User: The target is a bacterial type II toxin-antitoxin system mRNA interferase toxin of the RelE/StbE family.

Target sequence: MQARWLRKALRNLEQAHDYIAKDDPEAAIRTALKIQVAVEQLVQFPLMGRVGRVKGTRELVIANTPYFVVYRLKDNTVEILRVLHTSRRYPD

Starting antibody Fv: VH: QVQLQQSGAELSKPGASVKMSCKASGYLFTLYFMHWIKQRPGQGLEWIGYILPYNGQTEYNQNFKDKATLTADKSSSTAYMELSSLTSEDSAVYYCAREYLSGLYWGQGTTLTVSS VL: DIQLTQSPSSLAVSAGDNVTMSCKSSQSLFDTEDGENDLAWYQQKPGQSPKLLIYWASNRYSGVPDRFTGSGSGTDFTLTISRVQVEDLAIYYCHQTYDPMTFGGGTKLEIK

Here is the predicted structure of the unmutated complex.
Amino acid sequence: MQARWLRKALRNLEQAHDYIAKDDPEAAIRTALKIQVAVEQLVQFPLMGRVGRVKGTRELVIANTPYFVVYRLKDNTVEILRVLHTSRRYPD
Amino acid sequence: QVQLQQSGAELSKPGASVKMSCKASGYLFTLYFMHWIKQRPGQGLEWIGYILPYNGQTEYNQNFKDKATLTADKSSSTAYMELSSLTSEDSAVYYCAREYLSGLYWGQGTTLTVSS
Amino acid sequence: DIQLTQSPSSLAVSAGDNVTMSCKSSQSLFDTEDGENDLAWYQQKPGQSPKLLIYWASNRYSGVPDRFTGSGSGTDFTLTISRVQVEDLAIYYCHQTYDPMTFGGGTKLEIK
């Protein structure tokens, strides 16, 4: 298994980082790293997220952050589709 | 301030390979895609591909997947592009560019001249 | 691939004129999930690298004069430069960020 970030998902992560960094640059880095580390765990344990709200997806809540990752399993790859704040409407 | 410092001009012969660099500063290098773009004299801009420095993930324009190889070194905040099997059509300015807010922030460019 | 067509390919105007240039996309650039158009505009002056002017179709990048205005949505986008100045001599490119990332062919602006 390998992870592949879709550009939308990385854009979500970048926007989340920048939002936090306006007030707390160190917290922004810690949050981005927590999400990236959690994605590395999905490579080892692809089923650790719950069945997602959108057909064919799974979702992983990122511990100690207000974020979750939407992903799918395709061709021996964990594809990272989105990084969303838990307050955001999804799949709007 | 974000800065992308590219390596100096290259003069190469047909059939050789060249590796150029792009050193990043002023932002979290691993978090953002690094793109590479080609511009031939008097011609427009052509996207080559990107790398995600965090894990080495790459994506290439179909026209370049047998031409370009993208790598990154997280410890030095440096992205690399290697061009192989050089021809005169590879003579161009090559830019690295960091993606942010659906925009690109460009380095100064590396001029490659391929002559026989 | 998403094709971007810029028009006109070149134009020459007097200082103080207003100019408008077009970028048309073969597919919609509106991202329904984020509510943004994934289109940017760049200015490339002679001998320089491109510089970001407009992101998300209409947002001016920091430090860009307000005489540069991006507009449009979906497939049709416009860059307008009001009261054109001599230093605006450049090639202007539009750019979309889906895979593969593509650029328009450019609009060359000359001041006469």

Expert: Every structure and every effect on binding here comes from computational prediction, not measurement.

User: Numbering each chain sequentially, with H: for heavy, L: for light and no prefix for the target, does the H:Y32K + H:Y50D + H:Q57L candidate retain less affinity than the starting design?

Expert: Yes, it is predicted to retain far less, so the start remains the working design. H:Lys32 and H:Asp50 form salt bridges with Glu14 and Arg7, which the tyrosines only rested against. However, H:Leu57 gives up the glutamine's contacts with Arg4 and Trp5, including a hydrogen bond to the Trp5 backbone. H:Leu52 also leaves Trp5, and H:Glu59 loses its salt bridge to Arg4. Releasing this target strand may cost more than the new charge pairs return.

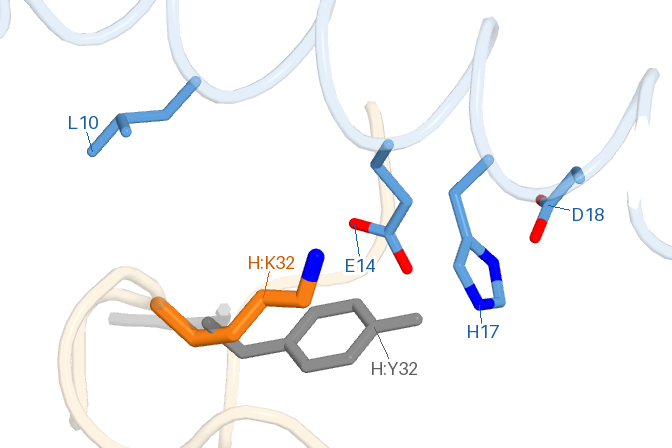
H:Y32K near Glu14 and Asp18, with the old side chain in gray, the new one in orange and target residues in blue. These views use one predicted model apiece and draw its polar contacts as dashes; the text follows the consensus of the predictions, so the two can differ.

User: Would L:E33P + L:Y98H likely compromise the hold on the target?

Expert: Unlikely; the predicted hold stays about the same, and neither swap is kept. In CDR-L1, proline removes the salt bridge from L:Glu33 to Arg82 and its backbone hydrogen bond to Arg88. In CDR-L3, L:His98 makes a backbone hydrogen bond to Arg7, which the tyrosine only grazed. Loss and gain may offset each other.

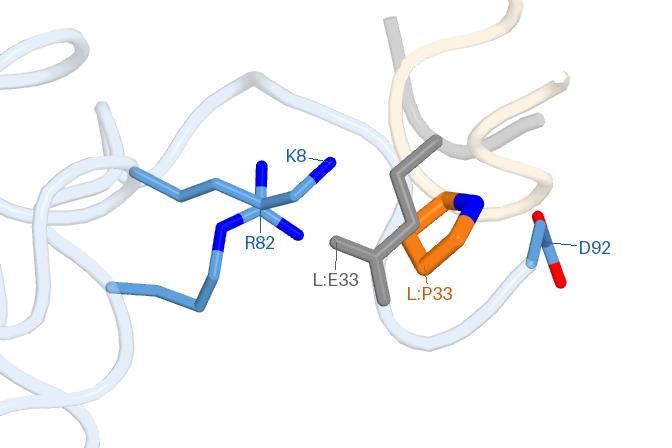
L:E33P beside Lys8 and Arg82.

User: Would ordering H:Y54L + L:D38Y give me a better binder than I have now?

Expert: No, a roughly equivalent one by prediction, so the working design stands. H:Leu54 in CDR-H2 trades the tyrosine's hydrogen bond to Glu40 for contact with the Trp5 ring, while staying against Gln36. L:Tyr38 lies against Arg11 but cannot form the aspartate's salt bridge. A helpful swap could be masking a harmful one, or both could be neutral.

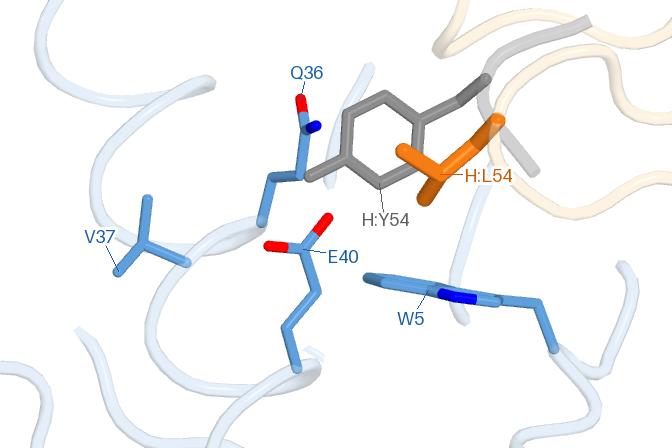
H:Y54L among Trp5, Gln36 and Glu40.

User: Does H:Y32H + L:E36I retain less affinity than the working design?

Expert: No, it is predicted to hold far more, and it becomes the working design. H:His32 in CDR-H1 keeps the tyrosine's contact with Glu14 and adds a hydrogen bond. L:Ile36 settles against Arg11, where the glutamate had no lasting contact. Elsewhere, H:Leu28 reaches Ile29 and H:Leu101 reaches Glu14. The loops appear to seat more closely on the target's helices, though neither swap can be credited alone.

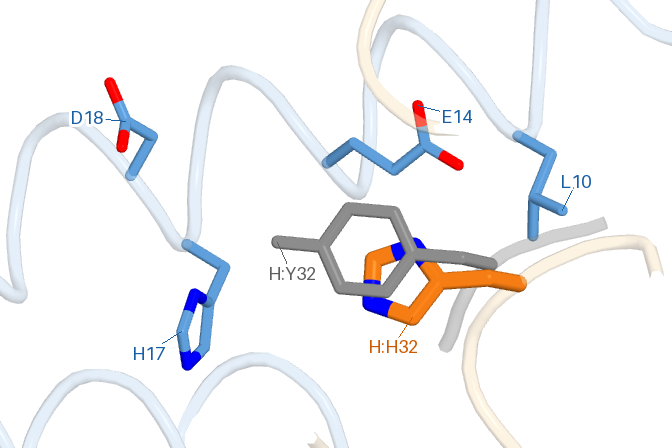
H:Y32H next to Leu10, Glu14 and His17.

User: Is H:T30K + H:L31F + H:Y54L likely to compromise the hold?

Expert: Unlikely; the modelled hold tightens, and all three swaps carry forward. H:Lys30 hydrogen-bonds to Gln36, which the threonine hardly reached. Where H:Leu31 leaned on Gln36, phenylalanine spreads across Leu13, Ala32 and Leu33, a hydrophobic patch that should suit a broad ring. H:Leu54 again exchanges Glu40 for Trp5. Together they cover more nonpolar surface, a plausible source of the gain.

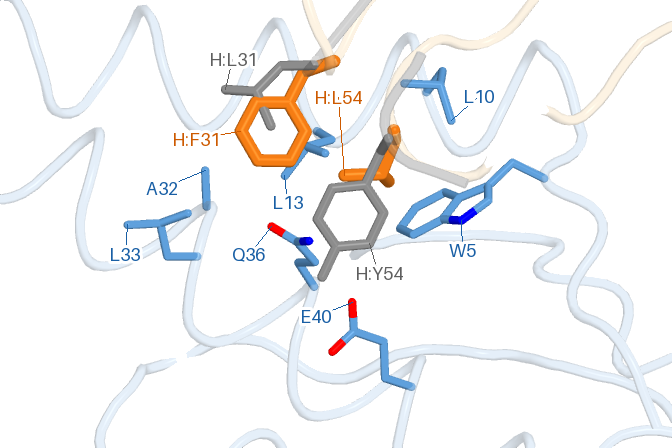
H:L31F and H:Y54L with Trp5, Leu13, Ala32, Leu33 and Gln36.

User: Would I get a better binder by ordering H:F33V + H:L52I + L:D34S?

Expert: No, the prediction is a far worse binder, and the swaps are dropped. H:Phe33 lay against Arg7 and Leu10, whereas valine only brushes Leu10 and Glu14. H:Ile52 keeps Leu10 but loses the leucine's contact with Trp5. L:Ser34 gives up the aspartate's salt bridges to Arg11, Arg82 and Arg88. Hydrophobic contact and charge pairing suffer together, and either could be responsible.

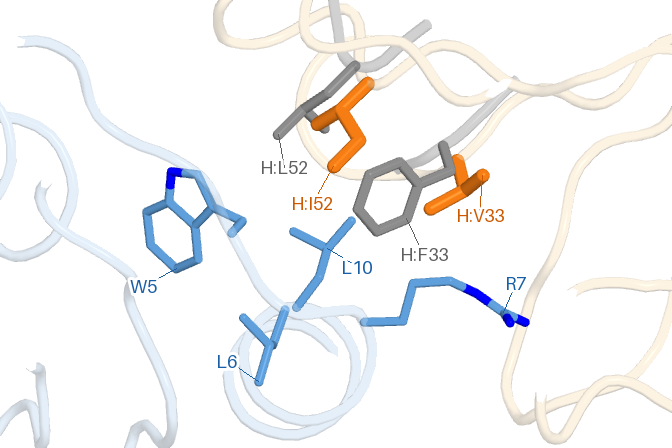
H:F33V and H:L52I facing Trp5, Arg7 and Leu10.

User: Does H:K30T + H:Y100R retain less affinity?

Expert: Yes, it is predicted to retain less, so the working design stays. Returning to H:Thr30 removes the hydrogen bond to Gln36. In CDR-H3, H:Tyr100 lay against Glu14 and Asp18 and hydrogen-bonded to the latter, while arginine offers only a salt bridge to Asp18. Charged groups must shed water to pair, so that bridge may return too little to cover the losses.

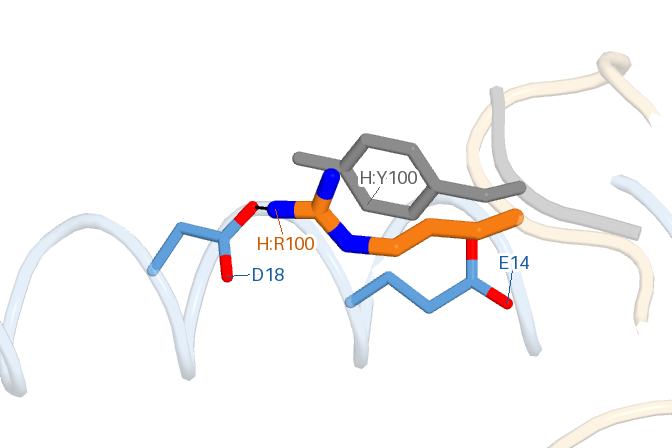
H:Y100R beside Glu14 and Asp18.

User: Would H:Y50F + H:L52Y + H:S102G likely weaken the hold?

Expert: Yes, the computed hold weakens greatly, and none is kept. Without the hydroxyl, H:Phe50 loses the hydrogen bond to Arg4 and rests on Arg7. H:Gly102 likewise loses the serine's bond to Arg11. H:Tyr52 keeps Trp5 but abandons Leu10 and bonds to Gln36. Meanwhile, H:Lys30 loses Gln36 and H:Phe31 slips off Leu13 and Ala32, suggesting that the tyrosine crowds CDR-H1.

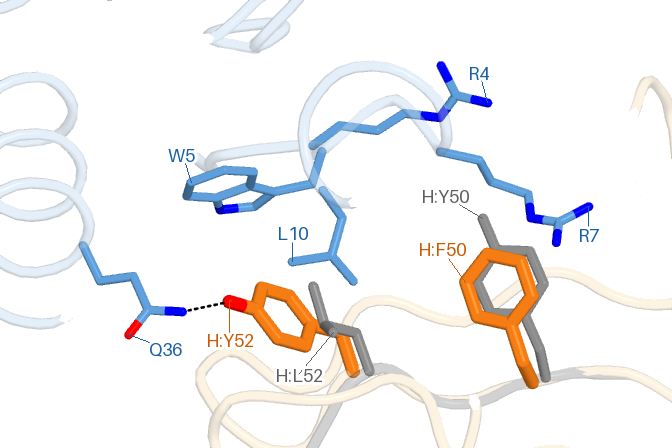
H:L52Y and H:Y50F around Arg4, Trp5, Leu10 and Gln36.

User: Would ordering H:L28V + H:S102Q + L:I36K give me a better binder?

Expert: No, a worse one according to the prediction, so these are set aside. The shorter H:Val28 no longer reaches His17 and Ile29. H:Gln102 only skims Arg11, losing the serine's hydrogen bond. L:Lys36 leaves Arg11, which the isoleucine touched, perhaps because like charges repel. Each swap gives something up, so the cost cannot be assigned to just one.

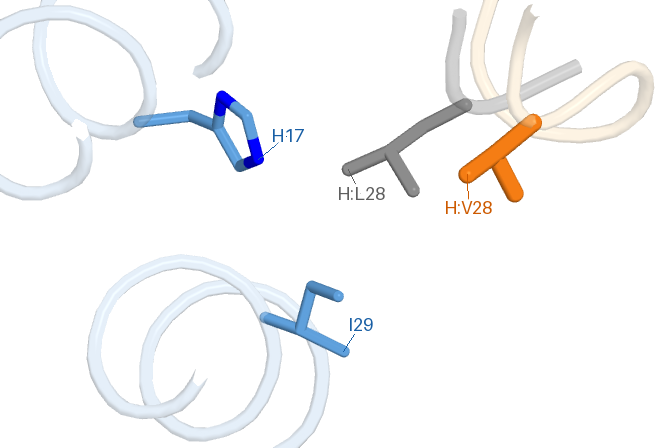
H:L28V near His17 and Ile29.

User: Does H:F31L + L:D31R retain less affinity than the working design?

Expert: Yes, predicted affinity falls, and the candidate is dropped. H:Leu31 touches Ala32 and Gln36 but leaves Leu13 and Leu33, which the phenylalanine covered. L:Asp31 formed salt bridges with Lys8 and Arg11, whereas arginine puts a positive charge close to Arg11. Thinner hydrophobic coverage and repulsion probably both contribute.

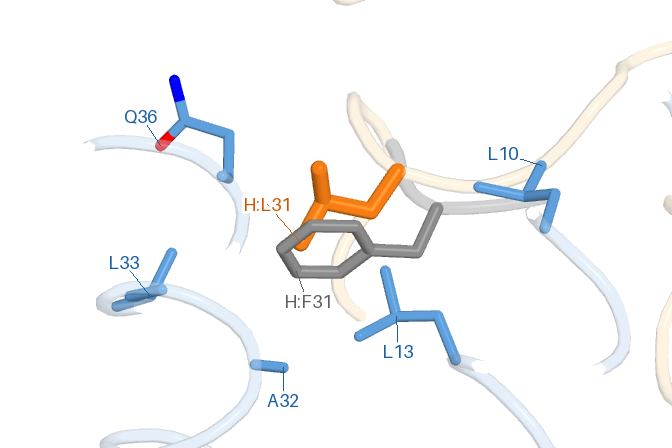
H:F31L opposite Leu13, Ala32, Leu33 and Gln36.

User: Would H:Y100G likely compromise the hold?

Expert: Unlikely; the hold is predicted to tighten, and this becomes the working design. Glycine loses the tyrosine's contacts with Asp18 and scarcely meets Glu14. H:His32 also loses its hydrogen bond to Glu14, and H:Ser102 and L:Asp31 let go of Arg11. In return, H:Glu99 and L:Thr97 close against Arg7, and L:Thr97 hydrogen-bonds to Arg11. The contacts alone do not explain the gain, but a small, flexible residue may let CDR-H3 settle better.

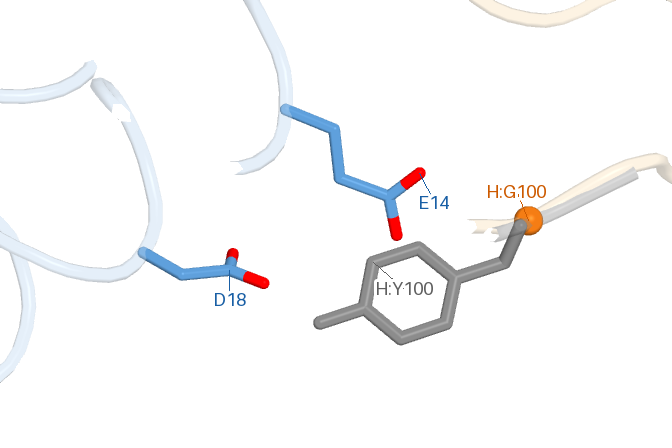
H:Y100G next to Glu14 and Asp18.

User: Would ordering H:L52F + L:P100Q get me a better binder?

Expert: No, an equivalent binder is expected, and nothing carries forward. H:Phe52 covers Trp5 and Leu10 as the leucine did. L:Gln100 in CDR-L3 loses the proline's backbone hydrogen bond to Arg7, and H:Leu28 drifts off His17. Phenylalanine therefore seems tolerated here, without an evident advantage.

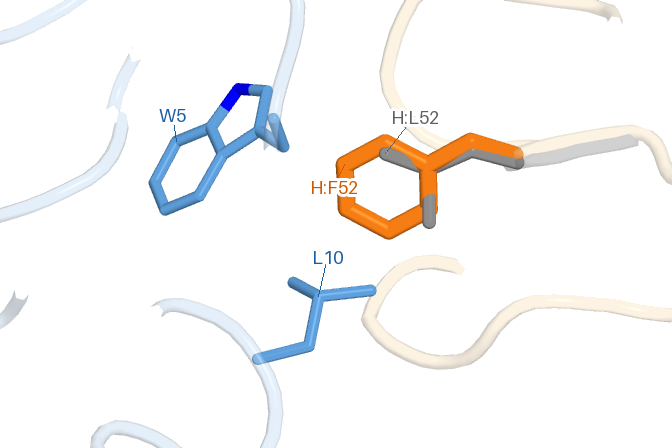
H:L52F against Trp5 and Leu10.

User: Does L:P100V alone retain less affinity?

Expert: No, it is predicted to retain about the same, so proline stays. Valine makes the same hydrogen bond to Arg7. That bond comes from the binder's backbone, so it need not depend on the proline ring.

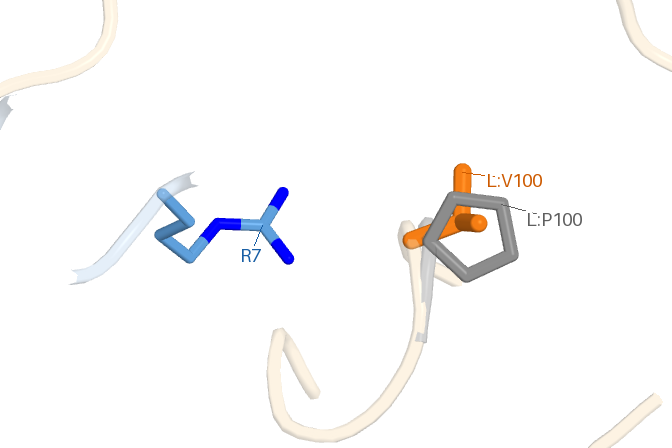
L:P100V beside Arg7.

User: Is H:F33L + H:L52W likely to compromise the hold?

Expert: Yes, severely in the prediction, and both are discarded. H:Leu33 still touches Arg7 and Leu10, as the phenylalanine did, and H:Trp52 adds Leu13 to the leucine's Trp5 and Leu10. But H:Phe31 loses Leu13 and Gln36, and H:Lys30 loses its hydrogen bond. As with tyrosine, the bulky ring may displace CDR-H1, though losing the aromatic H:Phe33 could also matter.

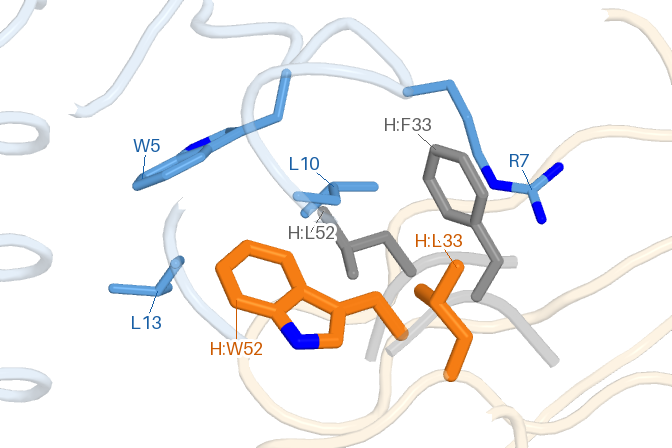
H:L52W and H:F33L with Trp5, Arg7, Leu10 and Leu13.

User: Would ordering H:H32R + L:D31S + L:E33I give me a better binder than I have now?

Expert: No, a far worse one is predicted, so the working design holds. H:Arg32 adds a salt bridge to the histidine's contact with Glu14, but H:Leu28 loses Ile29 and H:Phe31 loses Leu33. L:Ser31 reduces a salt bridge with Lys8 to a hydrogen bond, and L:Ile33 forfeits the glutamate's bridges to Lys8 and Arg82. Removing acids opposite this basic patch is probably costly, and the long arginine may unsettle its own loop.

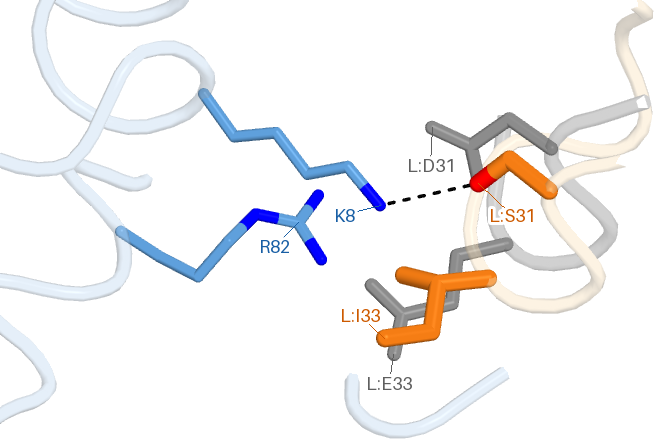
L:E33I and L:D31S facing Lys8 and Arg82.

User: Does H:L28I + H:L101V + L:T97S retain less affinity?

Expert: No, predicted affinity is about the same, and the swaps are not adopted. H:Ile28 makes only glancing contact with His17 and Ile29, looser than the leucine's. H:Val101 preserves contact with Arg11, Glu14 and Gln15, along with the backbone hydrogen bond to Glu14. L:Ser97 keeps the threonine's hydrogen bonds to Arg7 and Arg11. These conservative swaps leave most of the chemistry intact, which may explain the tie.

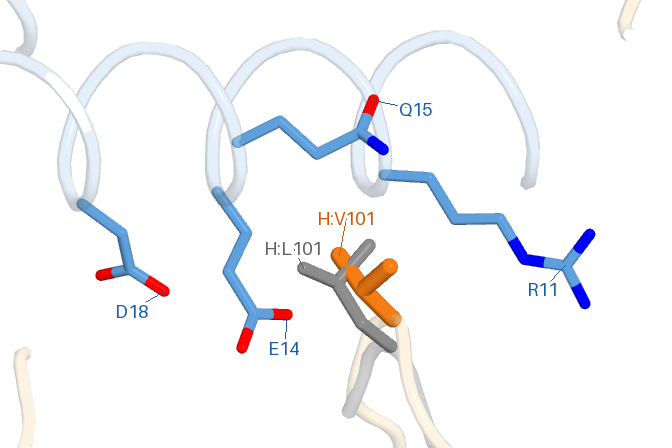
H:L101V among Arg11, Glu14 and Gln15.

User: Which design is best overall?

Expert: It is the one carrying H:T30K + H:L31F + H:Y32H + H:Y54L + H:Y100G + L:E36I. It is predicted to bind far better than the start, with a confidently modelled interface.

Its sequence: VH: QVQLQQSGAELSKPGASVKMSCKASGYLFKFHFMHWIKQRPGQGLEWIGYILPLNGQTEYNQNFKDKATLTADKSSSTAYMELSSLTSEDSAVYYCAREGLSGLYWGQGTTLTVSS VL: DIQLTQSPSSLAVSAGDNVTMSCKSSQSLFDTEDGINDLAWYQQKPGQSPKLLIYWASNRYSGVPDRFTGSGSGTDFTLTISRVQVEDLAIYYCHQTYDPMTFGGGTKLEIK

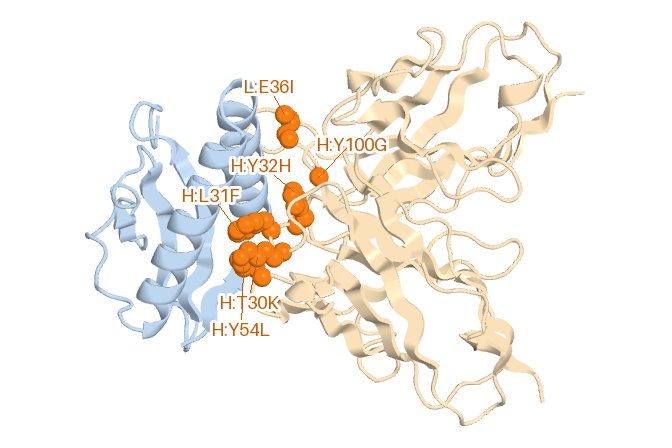
The whole final complex, with the target in pale blue, the binder in pale orange and side chains that differ from the start as orange spheres.

User: What does this target want from a binder?

Expert: The predictions favor hydrophobic heavy-chain residues over its nonpolar surface: H:Phe31 on Leu13, Ala32 and Leu33, H:Phe33 on Arg7 and Leu10, H:Leu28 on His17 and Ile29, and H:Leu52 and H:Leu54 on Trp5. Around these they favor hydrogen-bonding groups, with H:Lys30 at Gln36, H:Tyr50 at Arg4 and H:Gln57 at the Trp5 backbone, plus a compact H:His32 beside Glu14.

The basic surface is best met by acids: L:Asp31, L:Glu33 and L:Asp34 toward Lys8 and Arg82, L:Asp38 toward Arg11, H:Glu59 toward Arg4 and H:Glu99 toward Arg7. Glycine is preferred to tyrosine at H:100, the only gain traced to a single swap, while L:100, H:101 and L:97 tolerate modest changes.

The predictions disfavor positive charges near Arg11, removing several CDR-L1 acids, smaller residues at H:31 or H:33, and tyrosine or tryptophan at H:52. Lysine or arginine at H:32 also appears only in much poorer candidates, despite pairing with Glu14. These warnings come from combined swaps, so each is an inference, but they suggest that a new contact is seldom worth disturbing its neighbors.